User: The target is the minor capsid protein from Bacillaceae: MVISPIPKHLLPHTIQYKAYEGSSGWDGNHAPPLKIEHVRVTPVSKLKRTSNSEGEEVNHVVLVDRVNSSAFPNFKIRSEIEFNGVNREVVDVKPHYAFGNEPHHYELELR

The starting minibinder is: SLAEMAKRIQELNDEFGKYADEHEKVYAEYIKQGGGSKELLDKSNELFDKAMEKFRQAFALRIKKGIAANQ

Predicted starting complex, target first:
């Protein structure tokens, strides 16, 4: 089945994705940067990330599209994303599926 | 119809972009003031929630349109 991607004009940003590799990496357990163009970075300051808590502050949400973003890795928690010179940790990875075994897009939450 | 769904998806995409852009402006002001303004935080969170609502609606309609297109 055919599903349209997130339109590229809604994906104006570029990030550097540094995949978490566990305890093995010299550079803080992360892979070298992978440049990903055509993503959407939206700042967020939420005090209520989970129900029944005072909340953990989430500072950015990133949308990555399988078709229109320049890369589509299997995103992992504890990875780092650099945007505008600032590194942030990936604290949640939300794949959104449509019709196949691969996500249509990812919604990433950064601290 | 498929044409009507495509038009509605485009409208939802445009609304997402509008709310996301407005959210970024309010959030920047919240940070500029030191991050203590409850009023700006509440407004920022409202705009973010509206943006994500439109985004999720557009995604749901993309799925519905894909199903309809394949009969």
């Amino acid at each position: 089945m055919v599903i349209s991607p997130i339109p590229k004009h809604l994906l104006p940003h570029t990030i550097q994705y540094k995949a978490y590799e566990g305890s093995s990496g010299w550079d803080g357990n992360h892979a070298p940067p992978l440049k990903i163009e055509h993503v959407r970075v939206t700042p967020v300051s939420k005090l209520k990330r989970t129900s029944n808590s005072e909340g953990e502050e989430v500072n950015h949400v990133v949308l990555v599209d399988r078709v229109n973003s320049s890369a589509f890795p299997n995103f992992k928690i504890r990875s780092e994303i650099e945007f505008n010179g600032v590194n942030r940790e990936v604290v949640d990875v939300k794949p959104h599926y449509a019709f196949g075994n691969e996500p249509h897009h990812y919604e990433l939450e950064l601290r | 119809s498929l044409a009507e769904m495509a038009k509605r998806i485009q409208e939802l995409n445009d609304e997402f972009g509008k709310y996301a852009d407005e959210h970024e402006k309010v959030y920047a002001e919240y940070i500029k003031q030191g991050g203590g303004s409850k009023e700006l935080l509440d407004k920022s969170n409202e705009l973010f929630d509206k943006a994500m609502e439109k985004f999720r609606q557009a995604f749901a309609l993309r799925i519905k349109k894909g199903i309809a297109a394949n009969q």

All structures and outcomes here are computed predictions, not measurements.

The first variant has N13→W and F48→Y. Binder N13 touches target P7 and L10, and F48 touches target T42, V44, K46 and V61. What happens?

Expert: The pair is predicted to impair binding severely. No reliable pose emerges, so contacts cannot explain why.

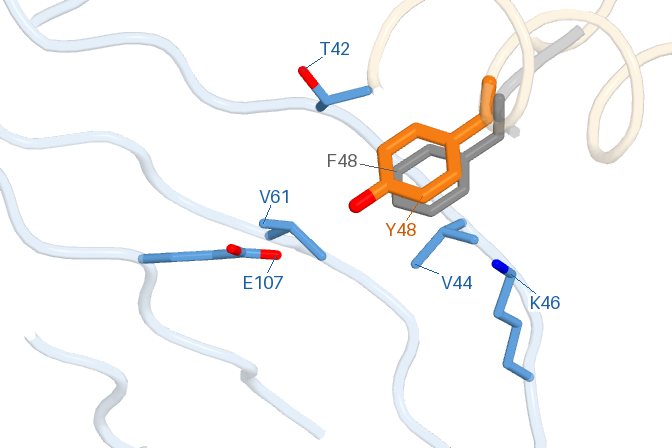
F48→Y near target T42, V44, K46 and V61, with the old side chain gray, the new one orange and target residues blue. Dashes in these pictures mark polar contacts in a single prediction; the description keeps to bonds found in a majority of the models.

User: What about F16→W with Y27→E? F16 rests on target L10, and Y27 on target P43 and V44.

Expert: The modelled interaction gets weaker. W16 reaches target I6, L10 and L63, while E27 keeps target P43, loses V44 and hydrogen-bonds to S45. Losing the aromatic ring may outweigh the tryptophan's wider reach.

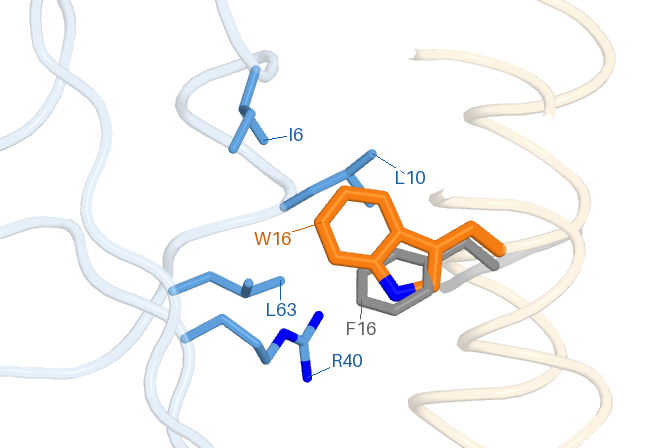
F16→W beside target I6, L10, R40 and L63.

User: And N13→W with Y27→E, changing the residues on target P7 and L10 and on P43 and V44?

Expert: This is expected to hurt badly. The binder has no dependable placement, leaving the cause unclear.

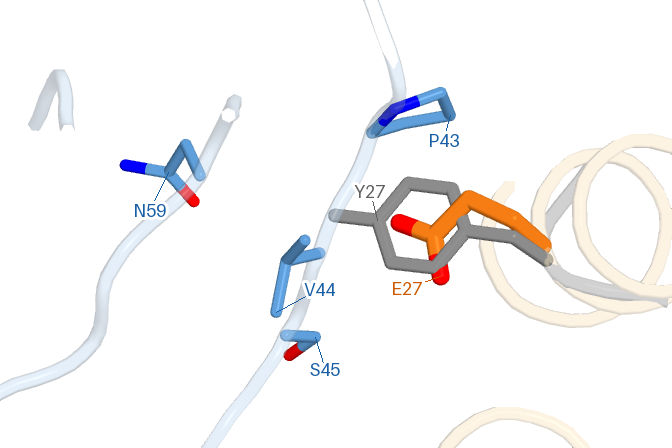
Y27→E overlaid on the incumbent's pose, near target P43, V44 and S45.

User: Take R8→K and Y27→D. R8 has no stable target contact, while Y27 lies against target P43 and V44.

Expert: Together they are expected to reduce affinity sharply, and no trustworthy pose results. Since binder R8 makes no lasting contact, replacing the ring with a short acid is the likelier cause.

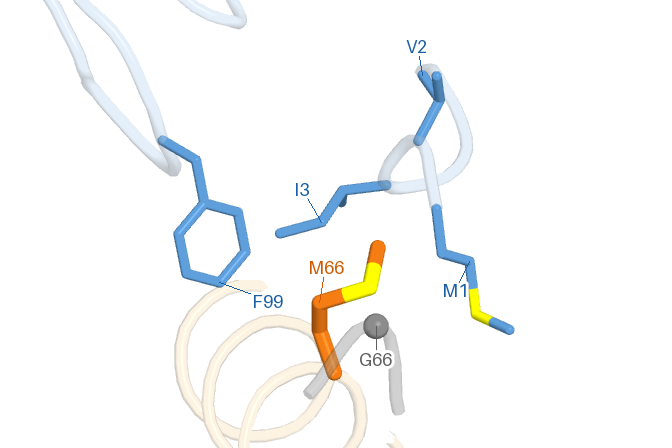
G66→M near target M1, V2, I3 and F99.

User: How about F16→W with F48→Y? F16 touches target L10, and F48 touches target T42, V44, K46 and V61.

Expert: That skips a step, and so does the answer above: N45→Q with G66→M comes before the R8→K variant. N45 grazes target S45 and K46, and G66 grazes target V2 and F99. That pair is predicted to be very harmful, with no reliable pose to explain it, so the starting design survives both variants.

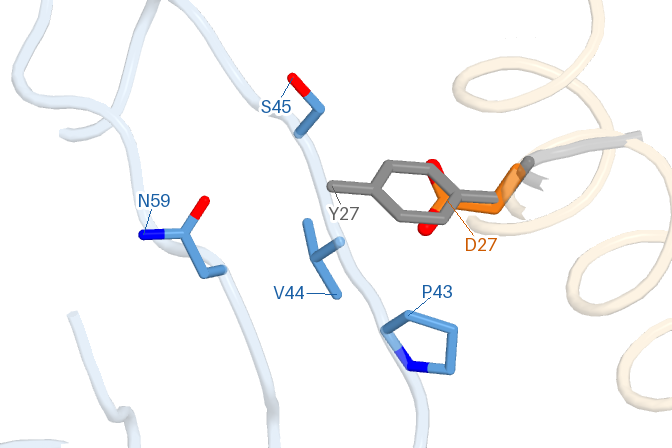
Y27→D overlaid on the incumbent's pose, near target P43, V44 and S45.

User: Then what does F16→W with F48→Y do?

Expert: It is expected to enhance affinity greatly, and becomes the incumbent. W16 spreads across target I6, L10, R40 and L63, while Y48 keeps target T42, V44 and K46. Binder R62 also gains a hydrogen bond to target S4. The larger indole plausibly covers this mostly nonpolar patch better, though neither mutation is tested alone.

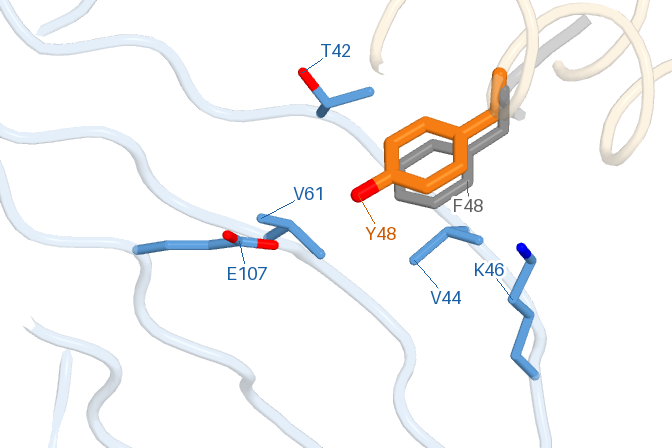
F48→Y beside target T42, V44, K46 and V61.

User: From there, what of Y27→D and Y48→F? Y27 now touches target P43 and hydrogen-bonds to S45, and Y48 touches target T42, V44 and K46.

Expert: The modelled interaction gets much weaker. D27 keeps the same partners, and F48 trades target K46 for V61. Such modest contact changes do not explain so large a loss.

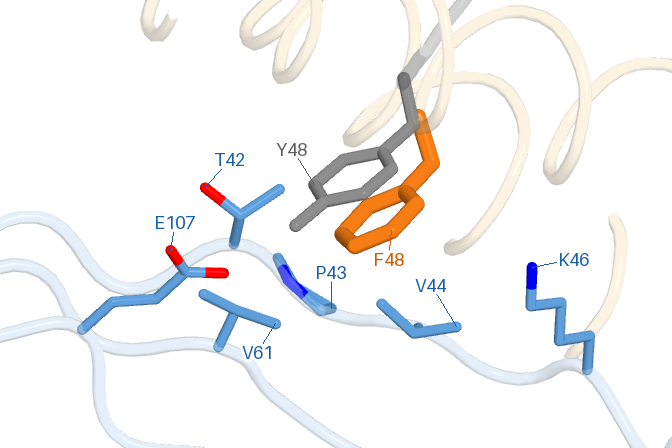
Y48→F near target T42, V44, K46 and V61.

User: Consider N13→W with R62→S. N13 sits on target P7 and L10, while R62 touches target I3 and hydrogen-bonds to S4.

Expert: This is predicted to improve binding, and both mutations join the incumbent. W13 lies against target I6 and P7 and hydrogen-bonds to S4, while S62 retains target I3. Earlier variants with W13 fare poorly, so its value probably depends on its neighbours; the smaller serine may leave it room.

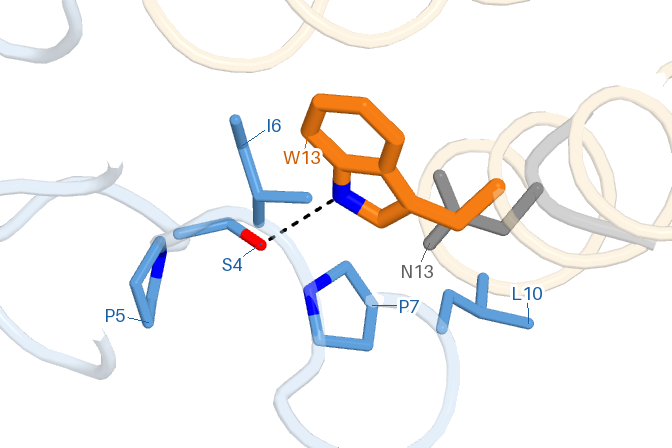
N13→W beside target S4, I6, P7 and L10.

User: What about W16→I and F55→L? W16 covers target I6, L10, R40 and L63, and F55 covers target I6, L63 and H105.

Expert: They are expected to hurt. I16 reaches only target L10, and L55 loses target H105. Both remain hydrophobic, which suggests that size and ring shape matter here too.

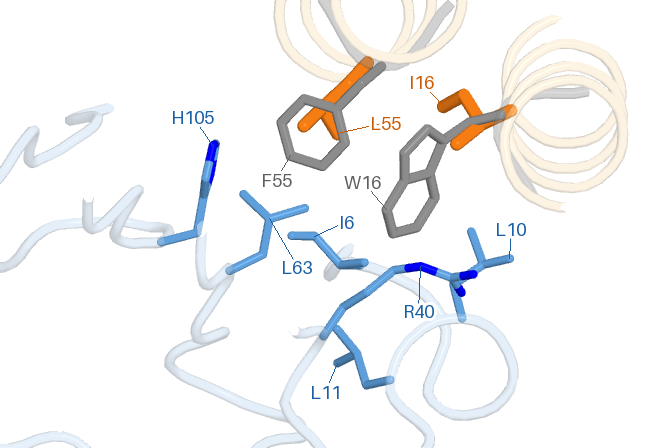
F55→L and W16→I among target I6, L10, R40, L63 and H105.

User: And F55→Y with F59→Q? F55 meets target I6, L63 and H105, and F59 meets target H96, A98, H104 and H105.

Expert: This variant is predicted to be very harmful. Y55 hydrogen-bonds to target H105 but loses I6, and Q59 keeps only target H104 and H105. Binder W13 also loses its bond to target S4. The new polar contact apparently cannot repay the lost packing.

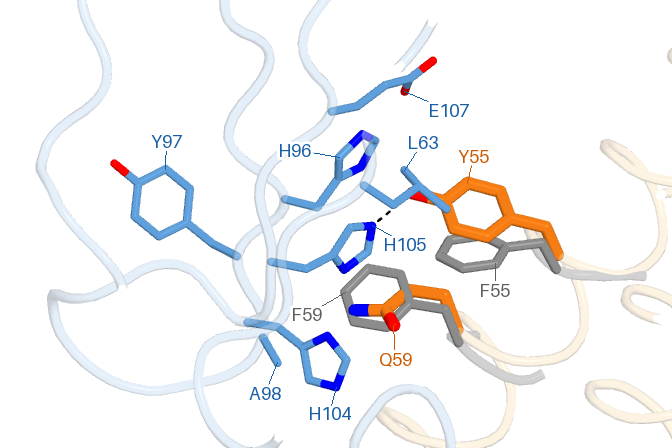
F59→Q and F55→Y near target L63, H96, A98, H104 and H105.

User: How do Y30→N and Y48→W fare? Y30 just brushes target S45, and Y48 now rests on target T42 and V44.

Expert: They are predicted to be harmless but no help, so the incumbent stays. N30 makes no lasting contact, while W48 keeps target T42 and V44 and adds V61. Position 48 seems to tolerate a larger ring.

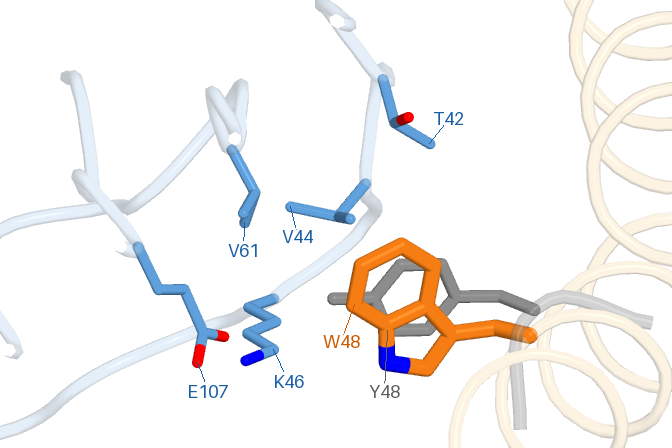
Y48→W beside target T42, V44 and V61.

User: Suppose W13→N comes with Y48→F. W13 bonds to target S4 and touches I6 and P7, and Y48 touches target T42 and V44.

Expert: That is expected to reduce affinity greatly. The binder shifts: N13 only skims target S4, F48 moves to target L10, R40 and L63, and W16 leaves target I6, L10 and R40 for P7. The replaced residues may together help hold the helices in place.

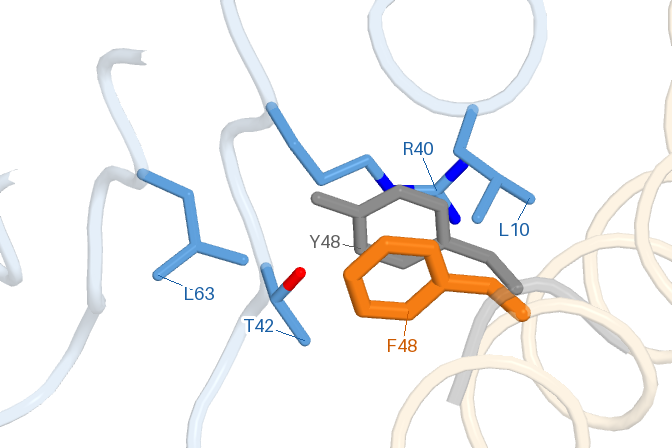
Y48→F near target L10, R40, T42 and L63, with the incumbent overlaid on the variant's pose.

User: What if Y48→F comes with W16→F instead? W16 contacts target I6, L10, R40 and L63, and Y48 contacts target T42 and V44.

Expert: The modelled interaction gets weaker. Again the binder moves, putting F16 on target P7 and L10, and F48 on target L10 and R40. Both shifted variants lack the tyrosine hydroxyl, but F48 stays on target T42 and V44 in earlier designs, so that alone is unlikely to explain the movement.

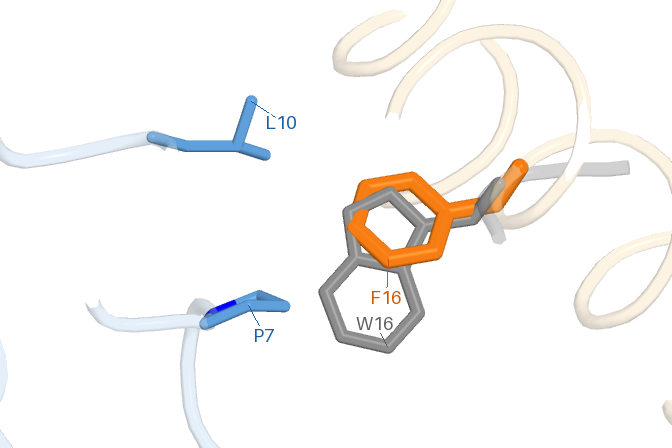
W16→F near target P7 and L10, with the incumbent overlaid on the variant's pose.

User: What about I9→P and W16→R? I9 grazes target S4, while W16 lies across target I6, L10, R40 and L63.

Expert: These are predicted to impair binding severely, and no credible pose emerges. Proline may disrupt the first helix, and arginine would bring positive charge to a nonpolar patch beside target R40.

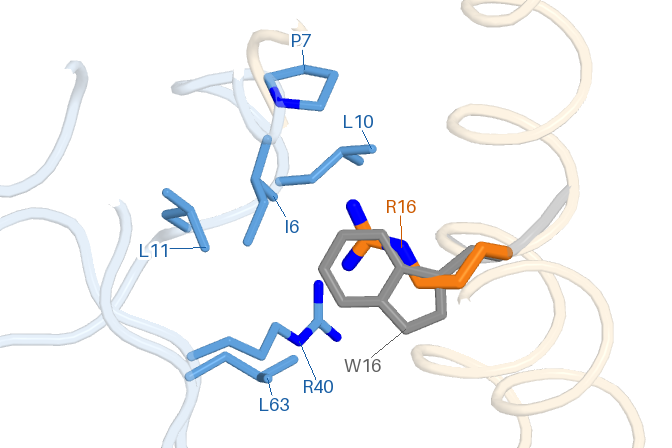
W16→R overlaid on the incumbent's pose, near target I6, L10, R40 and L63.

User: And Y27→N with F55→I? Y27 touches target P43 and V44, and F55 touches target I6, L63 and H105.

Expert: The pair is expected to hurt considerably. N27 keeps target P43 and hydrogen-bonds to S45, but I55 scarcely reaches target L63. Binder W13 loses its bond to target S4, and W16 loses target I6, suggesting that the loosening spreads.

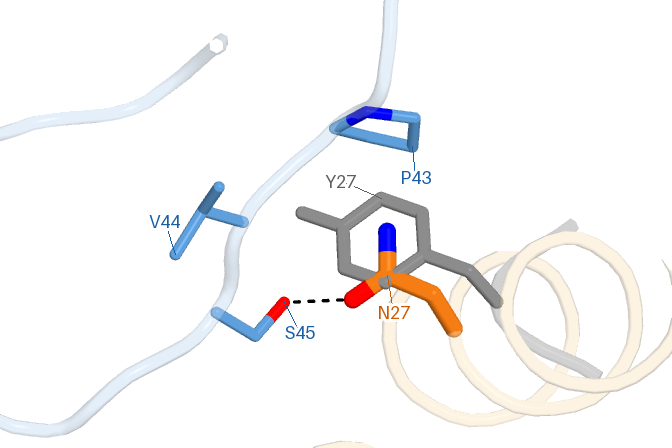
Y27→N beside target P43, V44 and S45.

User: Take A20→Y and F59→N. A20 lightly touches target R40, and F59 sits against target H96, A98, H104 and H105.

Expert: The modelled interaction gets far weaker, with no reliable pose to inspect. Tyrosine might crowd target R40, while asparagine probably cannot cover the histidine-rich patch as a ring does.

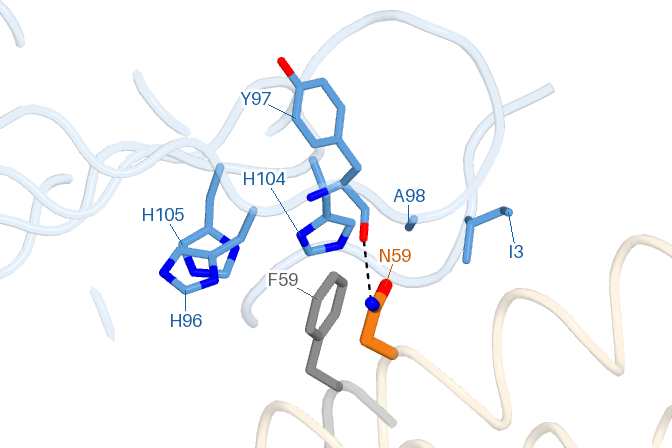
F59→N near target H96, A98, H104 and H105.

User: How about E24→A with F55→G? E24 forms a salt bridge with target R40, and F55 contacts target I6, L63 and H105.

Expert: This is predicted to be highly harmful. Neither new residue holds a target contact, and binder W13 and W16 lose their links to target S4 and I6, respectively. The missing salt bridge, the missing ring and glycine's poor helix propensity could all contribute.

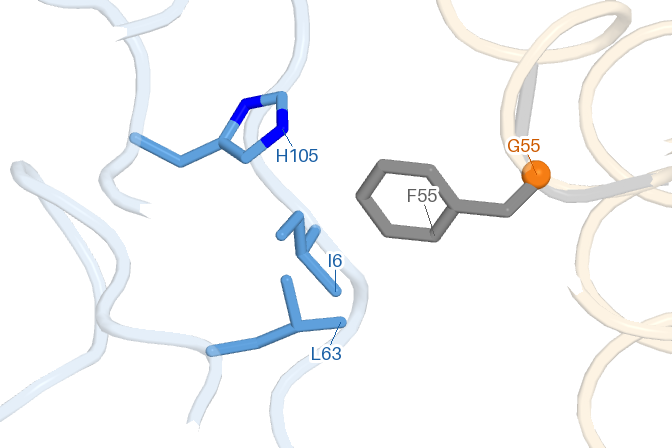
F55→G beside target I6, L63 and H105.

User: Which design comes out best, and what does this target want?

Expert: The incumbent, carrying N13→W, F16→W, F48→Y and R62→S, is predicted to bind far better than the start, with a confidently modelled interface: SLAEMAKRIQELWDEWGKYADEHEKVYAEYIKQGGGSKELLDKSNELYDKAMEKFRQAFALSIKKGIAANQ

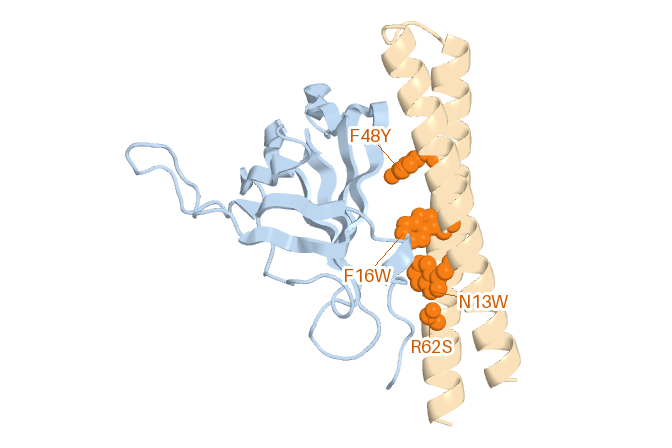
The whole final complex, with the target pale blue, the binder pale orange and side chains that differ from the start as orange spheres.

The predictions favor a broad aromatic face, though paired mutations leave individual contributions uncertain. Binder W16 and F55 cover the nonpolar patch around target I6 and L63, and F59 covers target H96, A98, H104 and H105. Binder W13, favored alongside S62, combines packing with a hydrogen bond to target S4.

Along target T42 to V44, they favor tyrosine at binder position 27 and tyrosine or tryptophan at 48. The binder's acidic D21 and E24 pair with target R40. They disfavor smaller or more polar replacements at 16, 55 and 59, acids or asparagine at 27, and probably new prolines or glycines within the helices.